# Fitting a nanobody to an acidic, partly hydrophobic face of acyl carrier protein

This site on an acyl carrier protein from Verrucomicrobiota poses two chemical problems at once. Its helices expose nonpolar side chains (Leu13, Leu36, Val39, Leu40), while around them lie carboxylates (Glu5, Asp12, Glu15, Asp34, Glu44). A binder has to cover the former without stranding the latter away from water or a polar partner.

Target sequence: MKLEELRATIADLFEIEGSSLTLETPFQDQGVYDSLKVVLLMAELEDQAGLSVPPEKTQELQTLQDILTFAREQGKPIEE

Starting nanobody: QVQLQESGGGLVQAGGSLRLSCAASGSTLNIKAMGWYRQAPGKEREFVAGILRDGFILYADSVKGRFTISRDNDTVYLQMNSLKPEDTAVYYCAAFVRDPGSKGRIKKYWGQGTQVTVSS

Numbering runs sequentially along each chain and follows no antibody scheme. The starting binder meets the nonpolar patch with Ala33 of CDR1, Phe47 of the framework, Leu52, Phe56 and Leu58 of CDR2, and Phe96 of CDR3, and forms salt bridges through Lys32, Arg98, Arg105 and Lys108.

All structures and binding outcomes here are computed, and none is measured at the bench. Each round alters the parent sequence, meaning the best design so far, and is compared with it.

## Round 1: p.Leu52Ser/p.Leu58Trp

Should the binder carry p.Leu52Ser/p.Leu58Trp, its affinity is predicted to fall. In the parent, both CDR2 leucines rest on the target's Val39, and Leu58 also covers Leu36. The variant has no reliable pose. Serine may cover too little or tryptophan may take up too much room, and this pair cannot separate the two.

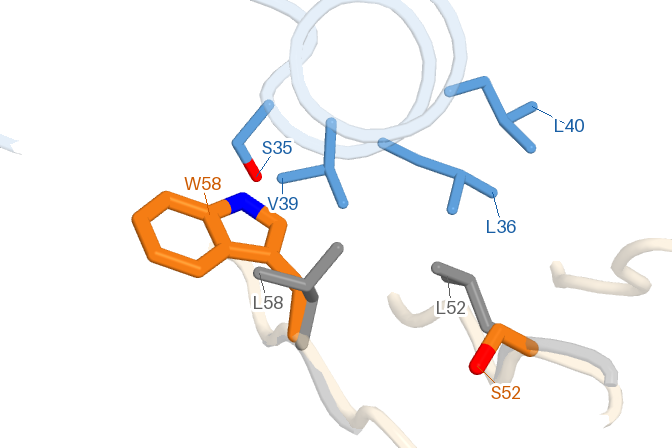
The p.Leu52Ser/p.Leu58Trp variant is overlaid on the parent's pose near target Ser35, Leu36, Val39 and Leu40, with old side chains gray, new ones orange and target residues blue. Each close-up shows one of several predicted models, with close polar atoms joined by dashes; a bond that most other predictions lack is treated as absent in the text.

## Round 2: p.Leu52Arg

For binding to the target, p.Leu52Arg is predicted to be harmful. Leucine lies against the target's Val39, whereas the arginine variant cannot be placed with confidence. Although the target is acidic overall, this spot is hydrocarbon and probably offers a charged group little compensation for lost water.

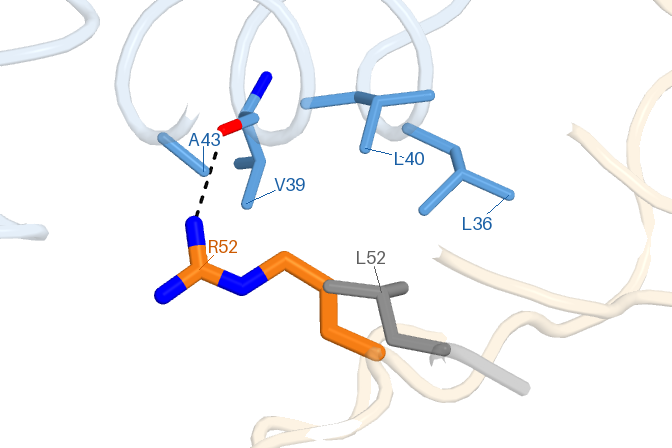
The p.Leu52Arg change is shown beside target Leu36, Val39, Leu40 and Ala43.

## Round 3: p.Arg98Gly/p.Ile106Arg

The predicted binding outcome for p.Arg98Gly/p.Ile106Arg, against the parent sequence, is a loss. Both original CDR3 residues meet the target's Glu44, Arg98 through a salt bridge and Ile106 through packing. With no dependable pose, there is no evidence that the new arginine takes over either role.

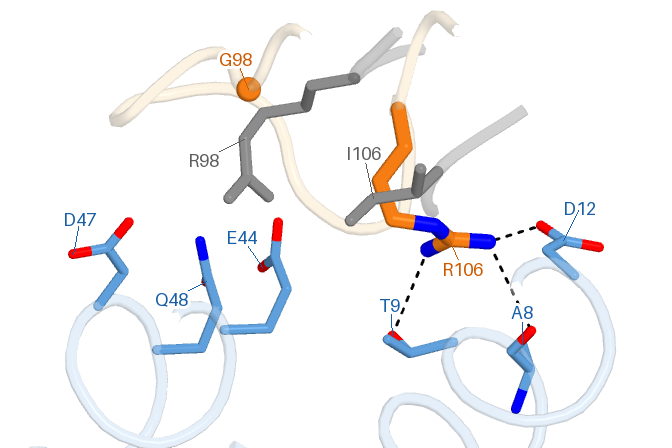
The p.Arg98Gly/p.Ile106Arg pair appears with target Ala8, Thr9, Asp12, Glu44, Asp47 and Gln48.

## Round 4: p.Arg105Thr/p.Ile106Val

With p.Arg105Thr/p.Ile106Val, affinity is expected to drop. The binder's Arg105 lies on target Ala8 and pairs with Asp12, while Ile106 touches Glu44. The replacements remove a charge and shorten both side chains, but the pose is too uncertain to show which matters.

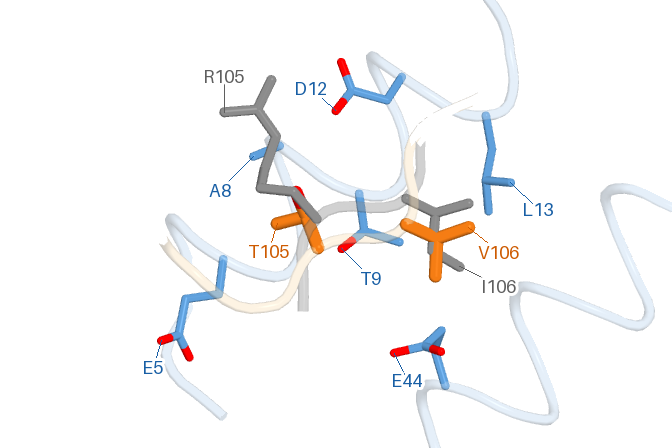
The p.Arg105Thr/p.Ile106Val pair is drawn among target Glu5, Ala8, Thr9, Asp12, Leu13 and Glu44.

## Round 5: p.Gly50Asn

For modelled binding, p.Gly50Asn is very harmful. Gly50 in CDR2 only grazes the target's Leu36, and the variant finds no convincing pose. The glycine plausibly leaves room for that leucine, so an added side chain would crowd the interface.

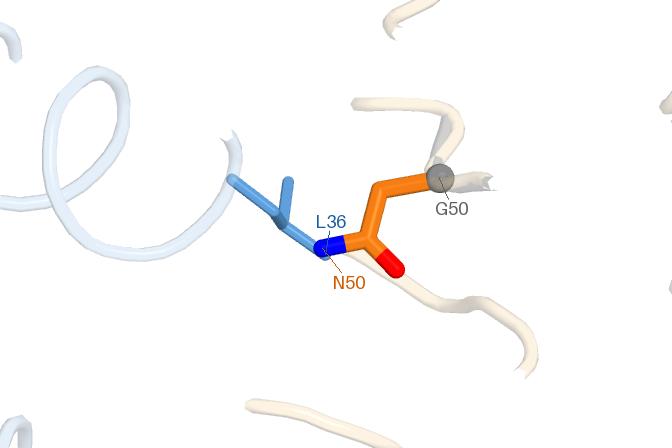
The p.Gly50Asn variant is superimposed on the parent's pose beside target Leu36.

## Round 6: p.Lys103Arg/p.Arg105Asn

The computed outcome for p.Lys103Arg/p.Arg105Asn, relative to the parent, is a wash. Arg103 only brushes the target's Glu5, which the lysine packs against. Asn105 stays in contact with Asp12 but gives up the salt bridge and the contact with Ala8. That ion pair appears dispensable, and the parent is retained.

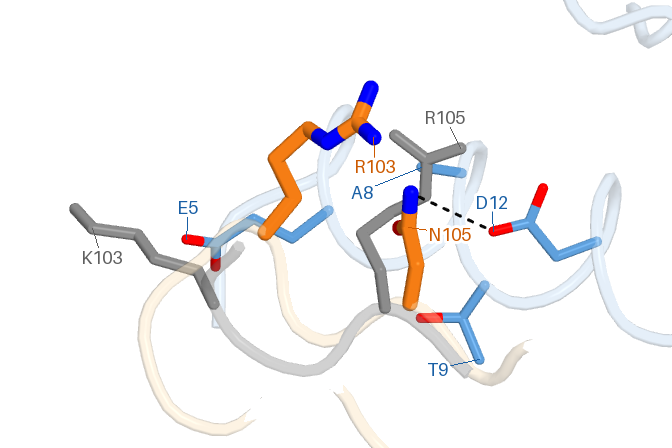
The p.Lys103Arg/p.Arg105Asn pair is shown near target Glu5, Ala8, Thr9 and Asp12.

## Round 7: p.Phe96Trp/p.Ile106Ala

Should the binder carry p.Phe96Trp/p.Ile106Ala, its predicted affinity declines. Phe96 sits at the center of the site against target Leu13, Leu36, Lys37 and Leu40, and Ile106 meets Glu44. No trustworthy pose emerges. The larger ring may fit poorly, alanine may leave a gap, or both.

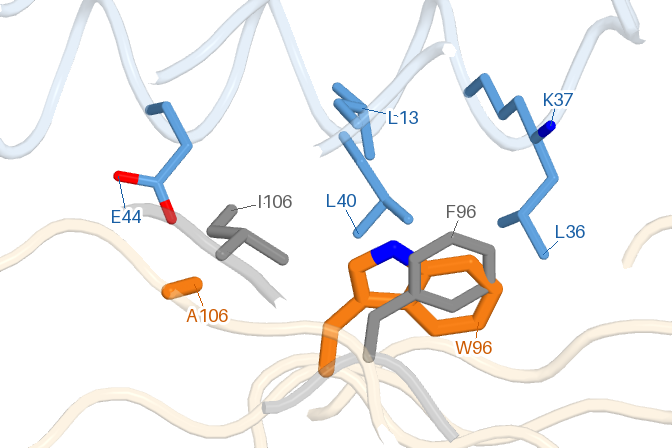
The p.Phe96Trp/p.Ile106Ala pair appears with target Leu13, Leu36, Lys37, Leu40 and Glu44.

## Round 8: p.Phe56Tyr/p.Arg105Glu

For binding, p.Phe56Tyr/p.Arg105Glu is predicted to be inconsequential. Tyr56 keeps phenylalanine's contact with the target's Val39, while Glu105 replaces the salt bridge to Asp12 with a nearby like charge. The binder's Ile106 picks up Thr9, and its Phe96 loses Lys37. Tolerating a charge reversal suggests that position 105 has ready access to water. The parent stays.

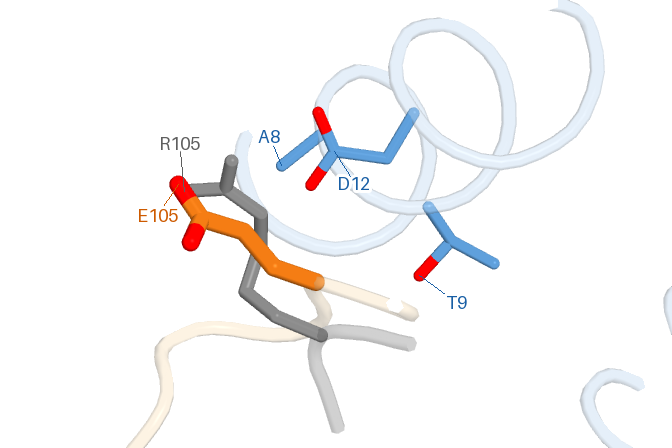
The p.Arg105Glu change is drawn beside target Ala8, Thr9 and Asp12.

## Round 9: p.Ala33Asn/p.Arg105Asn

The predicted outcome for p.Ala33Asn/p.Arg105Asn is a large loss against the parent. The variant has no settled pose. Since Asn105 is tolerated in round 6, suspicion falls on Asn33, which puts a larger, polar group where alanine nestles against target Leu36 and Leu40. That change is not tested alone.

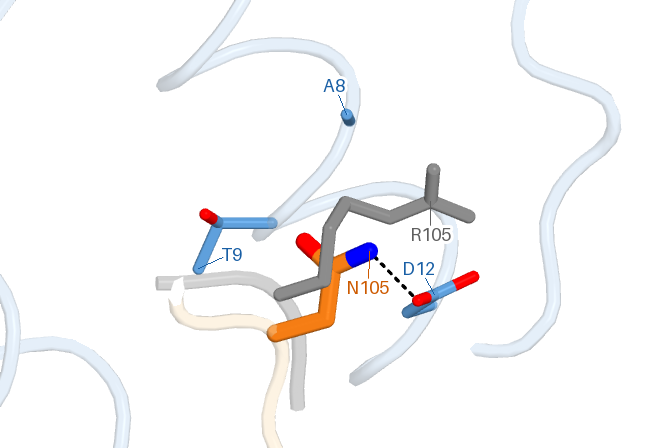
The p.Arg105Asn change is shown with target Ala8, Thr9 and Asp12.

## Round 10: p.Gly104Phe

Should the binder carry p.Gly104Phe, its affinity is predicted to rise sharply. Glycine at this CDR3 position offers only a backbone hydrogen bond to the target's Thr9. Phenylalanine keeps that bond and lays its ring against Met1, Glu5 and Gln48. The newly covered surface apparently outweighs the contacts lost between binder Lys103 and target Glu5, and between Arg105 and Ala8. This variant becomes the parent sequence.

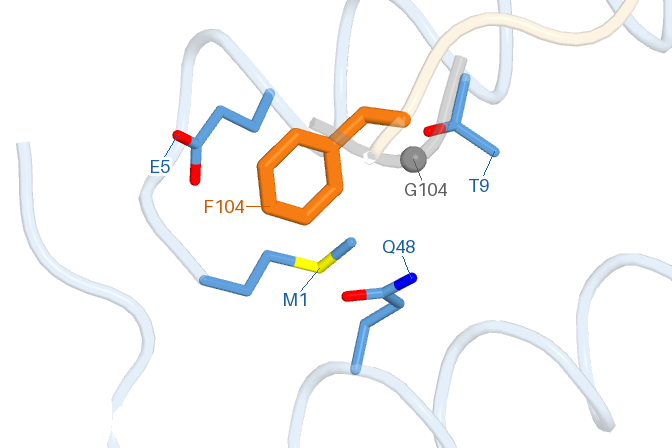
The p.Gly104Phe change appears among target Met1, Glu5, Thr9 and Gln48.

## Round 11: p.Leu58Ile/p.Phe104Leu

For modelled binding, p.Leu58Ile/p.Phe104Leu is harmful. Ile58 touches target Ser35, Leu36 and Val39, as leucine does in the new parent. Leu104 retains Glu5, Gln48 and the Thr9 hydrogen bond but no longer reaches Met1. This points to the value of the ring, although branching at position 58 could also contribute.

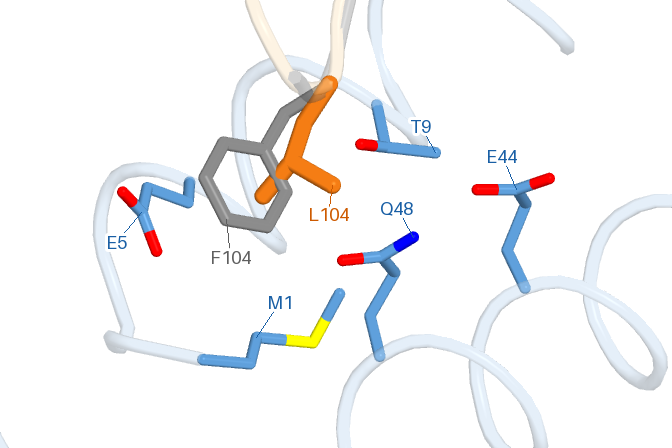
The p.Phe104Leu change is drawn with target Met1, Glu5, Thr9, Glu44 and Gln48.

## Round 12: p.Gly50Lys/p.Leu52Val

Compared with the parent, the computed outcome for p.Gly50Lys/p.Leu52Val is a heavy loss. No credible pose remains. Lysine adds bulk and charge beside the target's Leu36, and valine shortens the side chain covering Val39. Crowding at position 50 would agree with round 5, though either change may be costly.

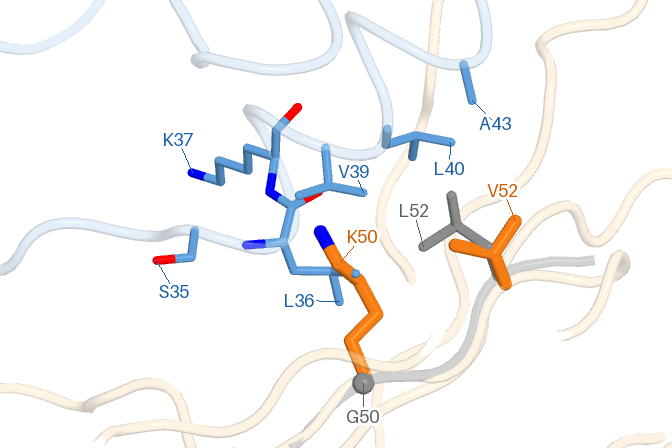
The p.Gly50Lys/p.Leu52Val variant is overlaid on the parent's pose near target Ser35, Leu36, Lys37, Val39, Leu40 and Ala43.

## Round 13: p.Leu58Phe/p.Ile106His

With p.Leu58Phe/p.Ile106His, affinity is expected to fall steeply. Phe58 keeps leucine's partners. In this parent, Ile106 packs against target Leu13 and Glu44, and its backbone hydrogen-bonds to Asp12. Histidine adds a hydrogen bond to Glu44 but lets go of Leu13, as does the binder's Phe96, and Phe104 trades its Thr9 hydrogen bond for packing. New framework contacts with target Ser35 and Leu36 evidently do not compensate.

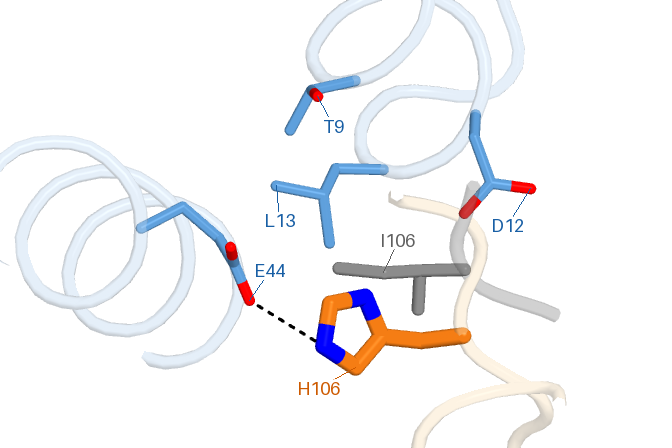
The p.Ile106His change is shown beside target Thr9, Asp12, Leu13 and Glu44.

## Round 14: p.Ile106Lys

For binding, p.Ile106Lys is predicted to be very harmful. Lysine preserves the backbone bond to the target's Asp12 and forms a salt bridge with Glu44, but loses isoleucine's packing against Leu13 and Glu44. This single change suggests that nonpolar contact here is worth more than an ion pair.

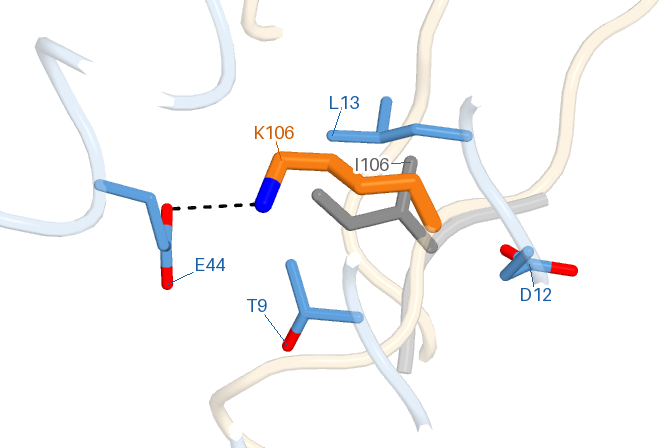
The p.Ile106Lys change appears with target Thr9, Asp12, Leu13 and Glu44.

## Round 15: p.Leu58Ala/p.Ile106Phe

The predicted outcome for p.Leu58Ala/p.Ile106Phe, against the parent, is a gain. Ala58 withdraws from target Leu36 and Val39, touching only Ser35. Phe106 keeps all of isoleucine's contacts and extends onto Thr9.

The interface also readjusts. The binder's Phe104 gains a backbone-to-backbone hydrogen bond with Thr9, Leu52 reaches Leu40, and Ala33 shifts from Leu40 to Leu36, while Lys32 loses salt bridges to target Glu44 and Asp47. Fuller packing at 106 is a plausible cause, but relief of crowding at 58 is possible too. Both changes enter the parent sequence.

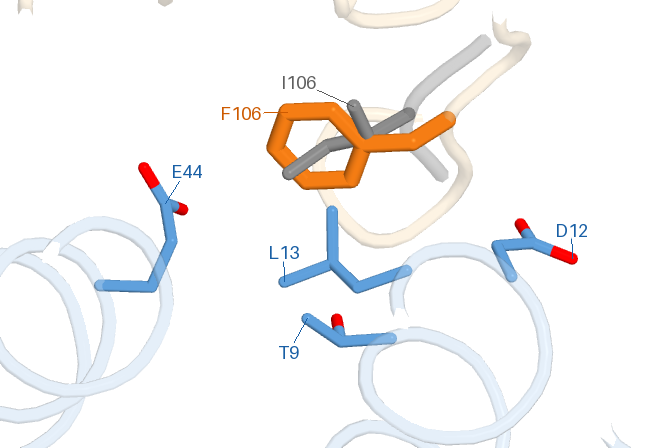
The p.Ile106Phe change is drawn among target Thr9, Asp12, Leu13 and Glu44.

## Round 16: p.Phe96Met/p.Arg105Leu

Should the binder carry p.Phe96Met/p.Arg105Leu, its predicted affinity falls a long way. Met96 holds the target's Leu40 but misses Leu36 and Lys37. Leu105 touches Asp12 without a salt bridge and leaves Ala8. Neighboring contacts shift, and Phe104 loses its backbone-to-backbone bond. Given the earlier tolerance at 105, removal of the central ring is the likelier cause.

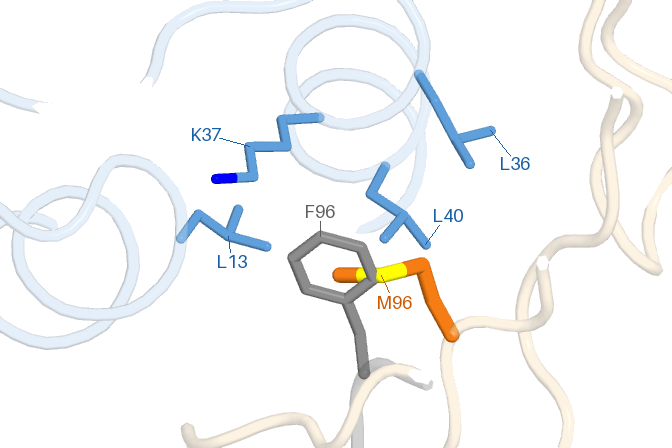
The p.Phe96Met change is shown with target Leu13, Leu36, Lys37 and Leu40.

## Round 17: p.Leu29Ser/p.Leu52Ile

For computed binding, p.Leu29Ser/p.Leu52Ile is very harmful. Neither residue at CDR1 position 29 makes lasting contact with the target. Ile52 meets Val39 and Leu40 just as leucine does, and the binder's Arg105 adds packing against Asp12. The contacts do not explain this result.

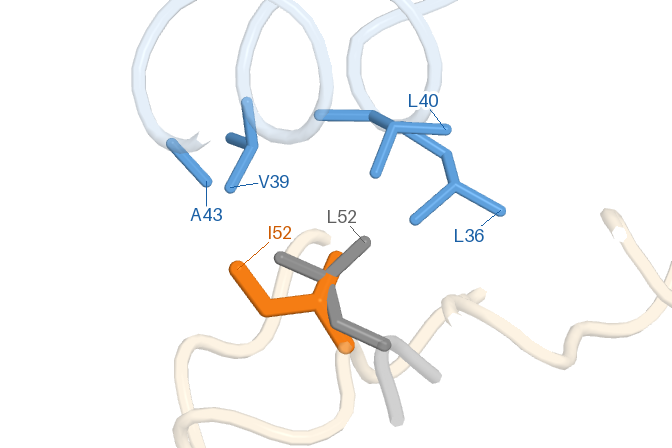
The p.Leu52Ile change appears beside target Leu36, Val39, Leu40 and Ala43.

## What this target wants from a binder

The best design comes from round 15 and carries p.Leu58Ala/p.Gly104Phe/p.Ile106Phe. Its interface is modelled with confidence, and it is predicted to bind far better than the starting nanobody.

Final sequence: QVQLQESGGGLVQAGGSLRLSCAASGSTLNIKAMGWYRQAPGKEREFVAGILRDGFIAYADSVKGRFTISRDNDTVYLQMNSLKPEDTAVYYCAAFVRDPGSKFRFKKYWGQGTQVTVSS

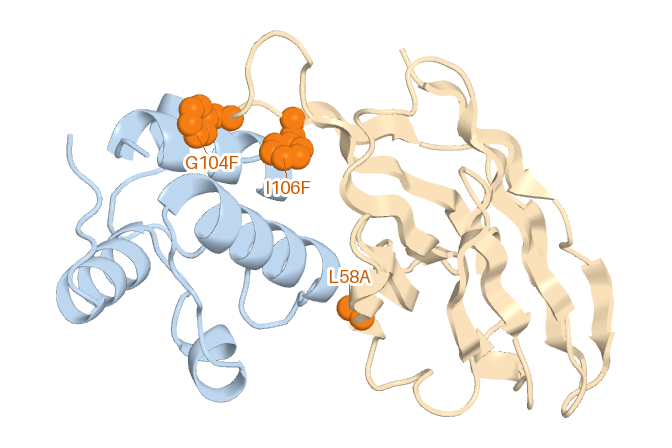
The final complex is shown with the target pale blue, the binder pale orange and the side chains that differ from the start as orange spheres.

The predictions favor three phenylalanines in CDR3: Phe96 against target Leu36, Lys37 and Leu40, Phe104 against Met1, Glu5 and Gln48, and Phe106 against Thr9, Leu13 and Glu44. Only at 104 is the benefit of adding a ring isolated. Backbone hydrogen bonds to target Thr9 and Asp12 accompany this packing.

Around the target's Leu36 and Val39, they favor a small Ala33, an unobstructing Gly50 and leucine at 52, since every variant that replaces one of these fares worse. Position 56 accepts phenylalanine or tyrosine, and alanine suffices at 58 alongside Phe106. Framework Tyr37 and Phe47, never varied, meet target Asp34.

The binder's Arg98 and Lys108 keep salt bridges to Glu44 and Glu15, though neither is tested alone, and the charge at 105 appears optional. The predictions argue against bulk at 50, against replacing the rings at 96 and 104, and against trading nonpolar contact at 52 or 106 for a positive charge, however acidic the target is overall.